The target was a DUF6886 family protein from Phenylobacterium, possibly a single domain of it. Its site combined a proline-rich loop, an aromatic patch and a basic stretch.

Target sequence: MRPRLFHVSEDSTIARFEPRPVPSPDSGIAGLAVWAVAESYLPNYLLPRDCPRVCFRAGPNTSRLDRDRFLGAADRIVAFEAAWLDRVRAVKLALYGMPGDVFEEVLPHAGYWISRRTLEPSGVGIVDDALSTIVMSGTEVRILQDFWTLSDAVAASTMQFSIIRKRGAQSRRG

Starting minibinder, 63 residues: MKLTDEEKKEKISDLIDEILDIDEEFDFFEIIAMLVEQKNYEKALKIAKQLKKEVKEWKKEKQ

Predicted structure:
């Protein structure tokens, strides 16, 4: 069974997705593709584009100690700084449904799918309450006073994580 | 000059942000993230640099 696939953008006017350069672990660049995220990873993207975020979950190599330390009862975490809360509450995101039958999975366990075709989305929805949408997906939201404490700890752990837009975070204490 | 691992990680993060500044719809960073999780910072850095170049060239051709 194919997962539902999505593309998230602050631009609600995209009629066509054109292939663009895609990285490859083997050769540097693997040509041009349109990307989509599988539904289980969608909450990582339900924030303003520039919002610094620490996203993590247990992966195949995650120790029981790290699972207990970082997740507690949660399955997945999306964390961002309190300084971004007003912008997160105000953001409107277009959620494009992607036609799954022209996509192929390229990273098992990462929810990462590509198509080599120029394509039209199968539908579009608007997310105007990002926090509720993230939480209703079964993802715990953490709102941080200090981005760097969690970011550094997760990056040094055995968790499966994505940490992006670090330059938008407040300066390190110290 | 040889970068430390921490300097490589910071450079990779900067490059990803620069790529997004060129192409705001670009979000193919999971392969780079996987290499960073595997502590393969040298390869992740090389791929991020090449990706910025390719995205810049691709964007220029679209205009």
């Amino acid at each position: 069974m194919r997962p539902r696939l999505f593309h998230v953008s602050e631009d609600s006017t995209i009629a066509r997705f054109e292939p663009r350069p895609v990285p490859s672990p083997d050769s540097g660049i693997a040509g041009l593709a349109v990307w989509a995220v599988a539904e289980s990873y969608l909450p990582n993207y339900l924030l303003p584009r520039d919002c610094p975020r620490v996203c993590f979950r247990a992966g195949p190599n995650t120790s029981r100690l790290d699972r207990d330390r970082f997740l507690g009862a949660a399955d997945r975490i999306v964390a961002f700084e309190a300084a971004w809360l007003d912008r997160v509450r105000a953001v409107k995101l277009a959620l494009y449904g992607m036609p799954g039958d022209v996509f192929e999975e390229v990273l098992p366990h990462a929810g990462y799918w590509i198509s080599r075709r120029t394509l039209e989305p199968s539908g579009v929805g608007i997310v105007d309450d990002a926090l509720s949408t993230i939480v209703m997906s079964g993802t715990e939201v953490r709102i941080l006073q200090d981005f760097w404490t969690l970011s550094d700890a997760v990056a040094a752990s055995t968790m499966q994580f994505s940490i992006i837009r670090k330059r938008g975070a407040q300066s390190r204490r110290g | 000059m040889k970068l430390t691992d921490e300097e490589k990680k910071e450079k990779i993060s900067d490059l990803i942000d620069e790529i997004l500044d060129i192409d705001e719809e670009f979000d193919f960073f999971e392969i780079i993230a996987m290499l960073v999780e595997q502590k393969n910072y040298e390869k992740a850095l090389k791929i991020a640099k090449q990706l910025k170049k390719e995205v810049k060239e691709w964007k220029k051709e679209k205009q």

All structures and binding effects described here were predicted by computation, and none was measured in a laboratory. Each round was compared with the baseline, the best design up to that point.

Round 1 made the binder replacements Glu24→Pro and Asp27→Gly. Glu24 had a backbone hydrogen bond to target Arg49, and Asp27 lay against target Trp35. The predicted effect was positive, and both were kept. Pro24 rested on Arg49, while Gly27 formed a backbone hydrogen bond to target Tyr112. A stiffer loop or the removal of charge beside Trp35 may have helped.

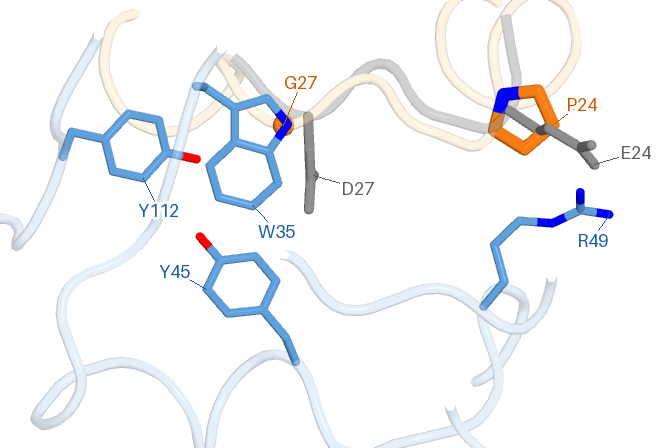
Glu24→Pro and Asp27→Gly near target Trp35, Arg49 and Tyr112, with old side chains gray, new ones orange and target residues blue. Here and below, any dashes link polar atoms that lie close in one sampled model; the text follows the consensus of the predictions, so the two can differ.

Round 2 tried Phe28→Val and Ile47→Trp. Phe28 sat among target Val22, Pro23, Ala33, Trp35, Tyr112 and Ile114, and Ile47 met Pro25 and Gly28. By the model, the variant was far less likely to bind. Trp47 spread along the proline-rich loop, but Val28 reached only Trp35 and the binder shifted, suggesting an underfilled hydrophobic pocket.

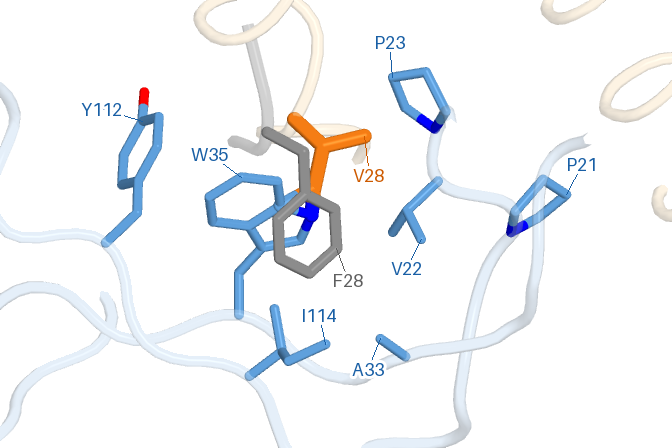
Phe28→Val among target Pro23, Trp35 and Tyr112.

Round 3 combined Ile47→Arg with Trp58→Phe. Ile47 touched target Pro25 and Gly28, while Trp58 covered Pro19 through Pro21 and hydrogen-bonded to the Pro19 backbone. The predicted effect was strongly negative. Arg47 bonded to the backbones of target Ser24 and Pro25. Phe58 preserved the packing but, lacking the indole NH, lost the hydrogen bond, which may have contributed.

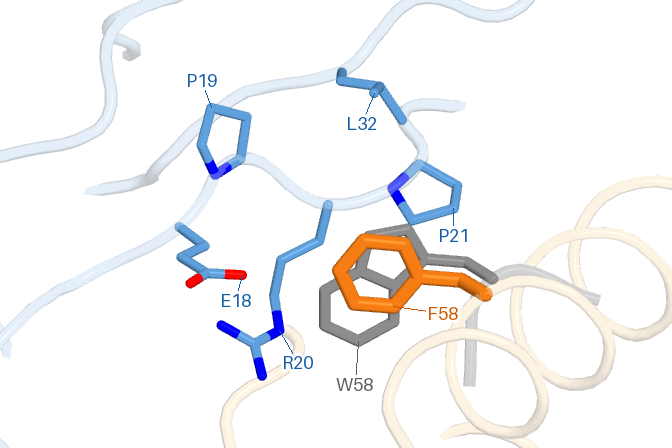
Trp58→Phe beside target Pro19, Arg20 and Pro21.

In round 4, Phe29→Tyr changed a contact with target Tyr45 and Ile164, and Leu35→Tyr one with Pro25. The model rated this pair more likely to bind, and it entered the baseline. Tyr29 retained Ile164, Tyr35 grazed target Asp26, and binder Lys39 gained a hydrogen bond to the backbone of target Ala155. These contacts did not clearly explain the gain.

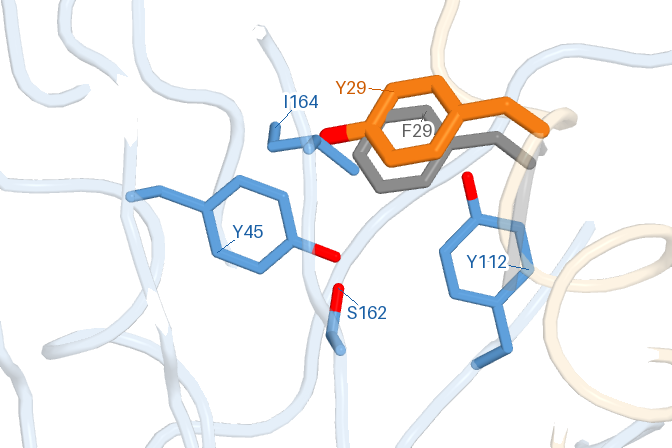
Phe29→Tyr near target Tyr45 and Ile164.

Round 5 introduced Gly27→Phe and Glu37→Tyr. Gly27 had its backbone bond to target Tyr112, and Glu37 lay against Gln160 and Phe161, bonding to the latter's backbone. The predicted effect was positive, so both were carried forward. Those bonds disappeared, but Tyr37 kept the packing and Phe27 met target His7, Trp35 and Tyr45. Covering that aromatic patch with a ring was a plausible benefit.

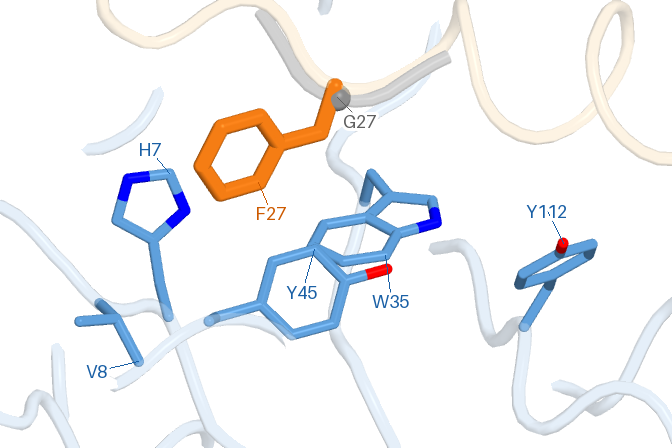
Gly27→Phe with target His7, Trp35 and Tyr45.

Round 6 paired Phe26→Ile with Glu30→Gly. Phe26 brushed target Arg20 and Pro21. Glu30 hydrogen-bonded to target Ser162 and held Tyr112 through packing and a backbone bond. Binding became much less likely in the model. Ile26 leaned on Arg20, but Gly30 hardly reached Tyr112. Losing the glutamate's contacts, and perhaps some helix stability, could account for the decline.

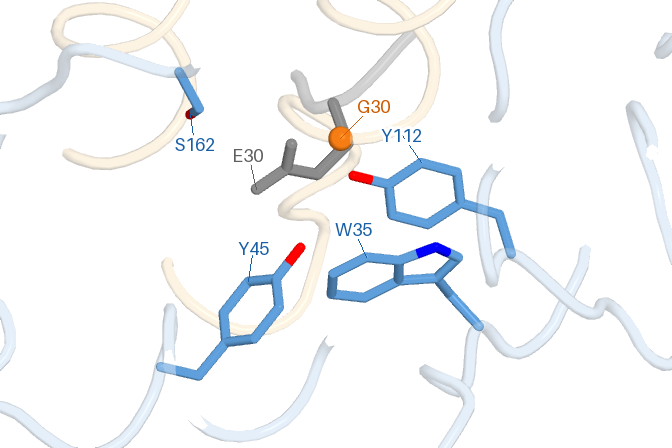
Glu30→Gly near target Tyr112 and Ser162.

Round 7 tested Glu30→His and Trp58→Gln, altering the binder's links to target Tyr112 and Ser162 and to Pro19 through Pro21, respectively. The predicted effect was sharply negative. The variant could not be placed reliably on the target, so its contacts were unknown. Disturbing both regions together may have been too much.

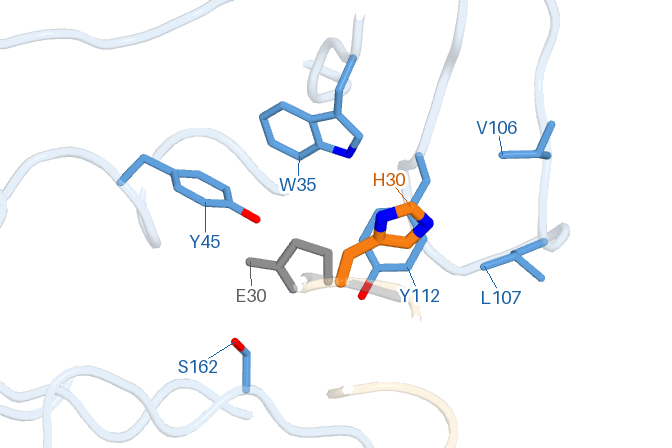
Glu30→His laid onto the baseline pose, near target Tyr45, Tyr112 and Ser162.

Round 8 made Glu30→Gln alone, at the same contact with target Tyr112 and Ser162. This design was far less likely to bind, by the model. Gln30 still hydrogen-bonded to target Tyr45, Tyr112 and Ser162, so lost contacts offered no explanation. Because glutamine is similar in shape but neutral, the carboxylate itself appeared to matter.

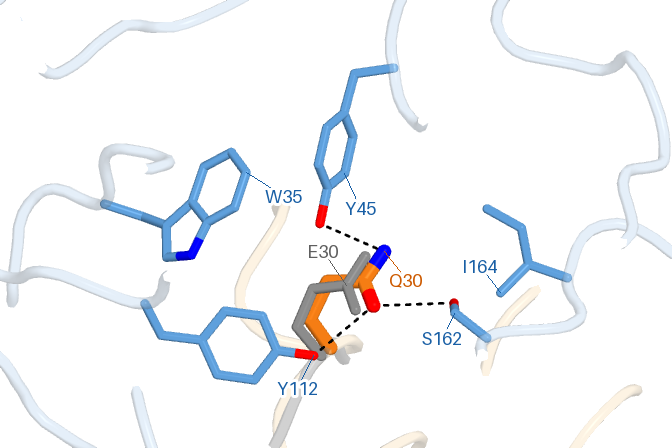
Glu30→Gln among target Tyr45, Tyr112 and Ser162.

Round 9 brought Gln50→Glu and Leu51→Val. Gln50 skimmed target Ser24, while Leu51 rested on Pro21, Val22 and Pro23. The predicted effect was roughly neutral, and the baseline stood. Glu50 had no lasting contact and Val51 kept only Pro23, suggesting that this edge tolerated a smaller hydrophobic side chain.

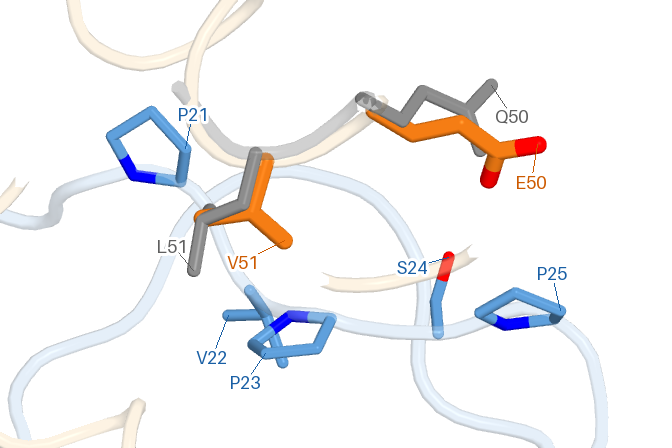
Gln50→Glu and Leu51→Val along target Pro21 through Pro25.

Round 10 made Lys43→Asp and Ile47→Phe. Lys43 lay against target Asp26 and bonded to its backbone, and Ile47 now touched Pro23. The model judged binding much less likely. Asp43 had no stable partner, and Phe47 met target Ser24 instead of Pro23. Repulsion from Asp26 or a poorly fitting ring could have been responsible.

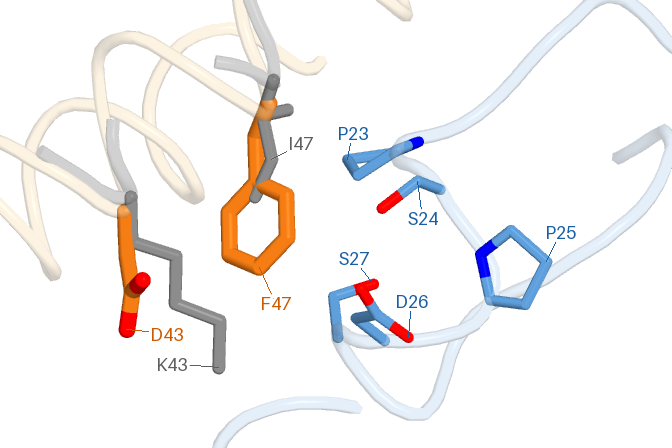
Lys43→Asp and Ile47→Phe near target Pro23, Ser24 and Asp26.

In round 11, Phe26→Lys replaced the ring that lightly touched target Arg20 and Pro21. A large negative effect was predicted. Lys26 only grazed target Trp35, and binder Trp58 lost its bond to target Pro19. A positive charge near Arg20 may have unsettled this region.

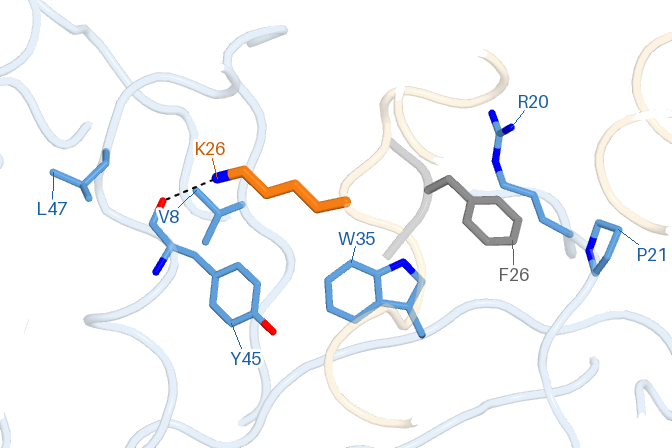
Phe26→Lys with target Arg20, Pro21 and Trp35.

Round 12 joined Ser13→Thr with Tyr37→Phe. Ser13 just reached target Lys166, and Tyr37 sat on Gln160 and Phe161. By the model, the pair made binding far less likely. Thr13 settled against Lys166 and Phe37 added target Met159, neither an obvious penalty. Binder Lys39, however, lost its bonds to the backbones of target Ala155 and Ser157, a possible indirect cost.

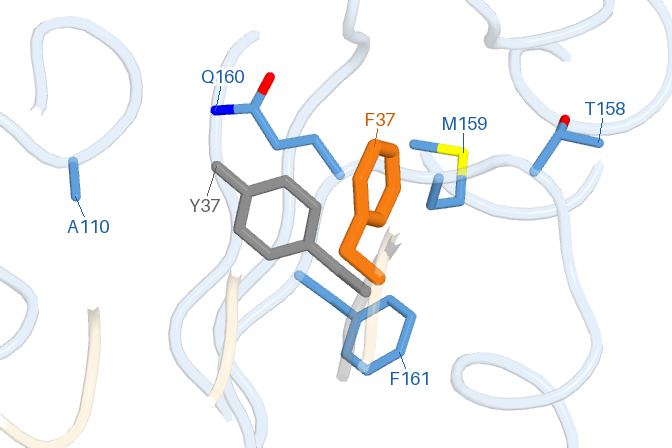
Tyr37→Phe beside target Met159, Gln160 and Phe161.

Round 13 returned to the light contact with target Arg20 and Pro21, using Phe26→Gln. The predicted effect was positive, and the replacement joined the baseline. Gln26 hydrogen-bonded to the Pro21 backbone. A neutral amide probably suited this spot because it could satisfy the carbonyl without bringing lysine's charge near Arg20.

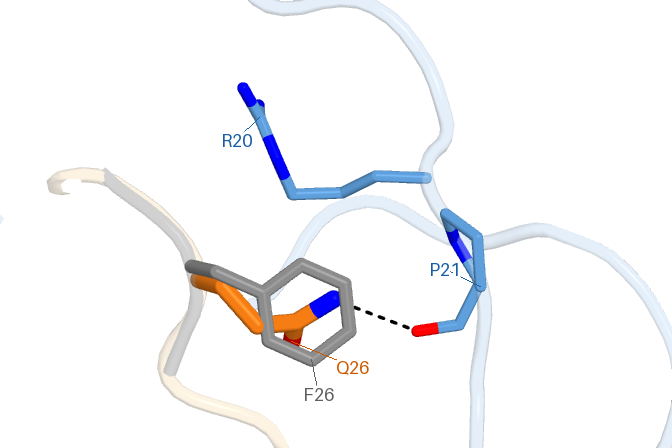
Phe26→Gln beside target Arg20 and Pro21.

Round 14 tried Met34→Phe and Lys39→Pro. Met34 touched target Leu107, and Lys39 bonded to the backbones of Ala155 and Ser157. The modelled chance of binding fell steeply. Phe34 still met Leu107, but Pro39 held no steady contact. Proline cannot donate hydrogen bonds and restricts the backbone, making it the likelier cause.

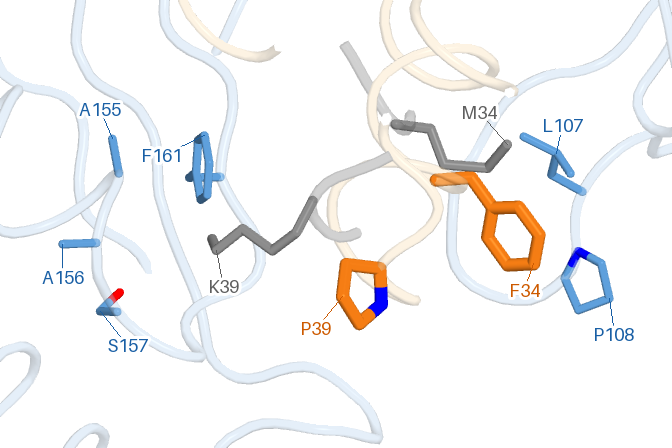
Met34→Phe and Lys39→Pro near target Leu107, Ala155 and Ser157.

Round 15 combined Asp21→Trp with the reversion Tyr35→Leu. Asp21 formed salt bridges with target Arg165 and Arg167, while Tyr35 brushed Asp26 and Ser27. The predicted effect was strongly negative. Leu35 regained target Pro25, but Trp21 found no lasting partner, pointing to the lost charge pairing as a probable cost.

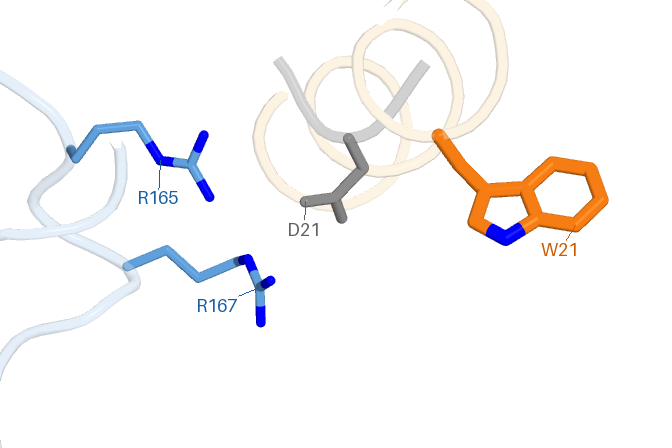
Asp21→Trp near target Arg165 and Arg167.

Round 16 made Asp21→Asn and Leu51→Gly. Asp21 bridged the same target arginines, and Leu51 lay on Pro21 and Pro23. The design was much less likely to bind, by the model. Asn21 offered only a hydrogen bond to Arg165, and Gly51 scarcely touched Pro23. Lost charge, lost packing and a more flexible helix could each have contributed.

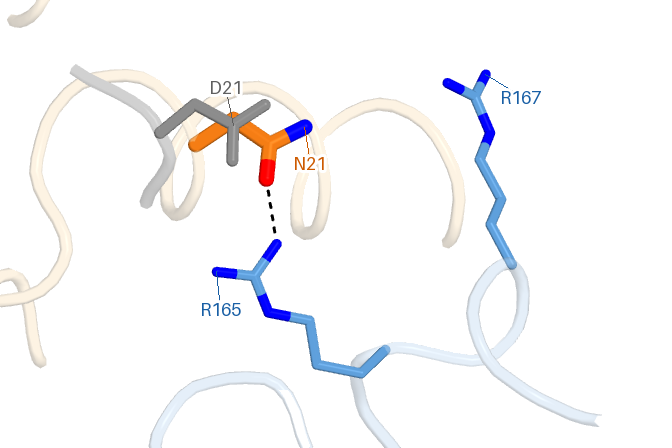
Asp21→Asn near target Arg165 and Arg167.

The best design overall came from round 13 and carried Glu24→Pro, Phe26→Gln, Asp27→Phe (by way of glycine), Phe29→Tyr, Leu35→Tyr and Glu37→Tyr. By the model, it was far more likely to bind than the starting design, and its interface was confidently predicted.

Final sequence: MKLTDEEKKEKISDLIDEILDIDPEQFFYEIIAMYVYQKNYEKALKIAKQLKKEVKEWKKEKQ

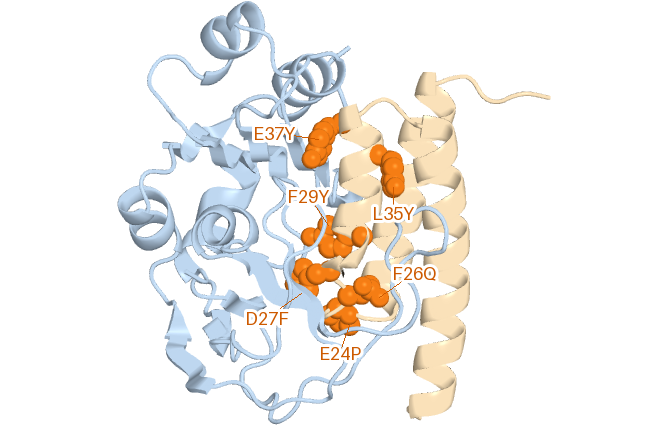
The final complex, with the target pale blue, the binder pale orange and side chains that differ from the start as orange spheres.

The predictions favored a binder with aromatic rings at positions 27 and 28 around target Trp35, and glutamate at 30 facing target Tyr45, Tyr112 and Ser162. Along the target's proline-rich loop, they favored binder Gln26 and Trp58 as hydrogen-bond donors, Lys43 beside target Asp26, and aliphatic side chains at 47 and 51. Elsewhere they favored binder Asp21 against the target's arginines, Tyr37 on target Phe161, and Lys39 reaching the target backbone.

The clearest replacements to avoid, each tested alone, were lysine at 26 and glutamine at 30. The predictions also disfavored shrinking 28, enlarging 47, removing the acid at 21, and placing phenylalanine at 37 or 58, proline at 39, aspartate at 43 or glycine at 51, although that evidence came only from paired replacements.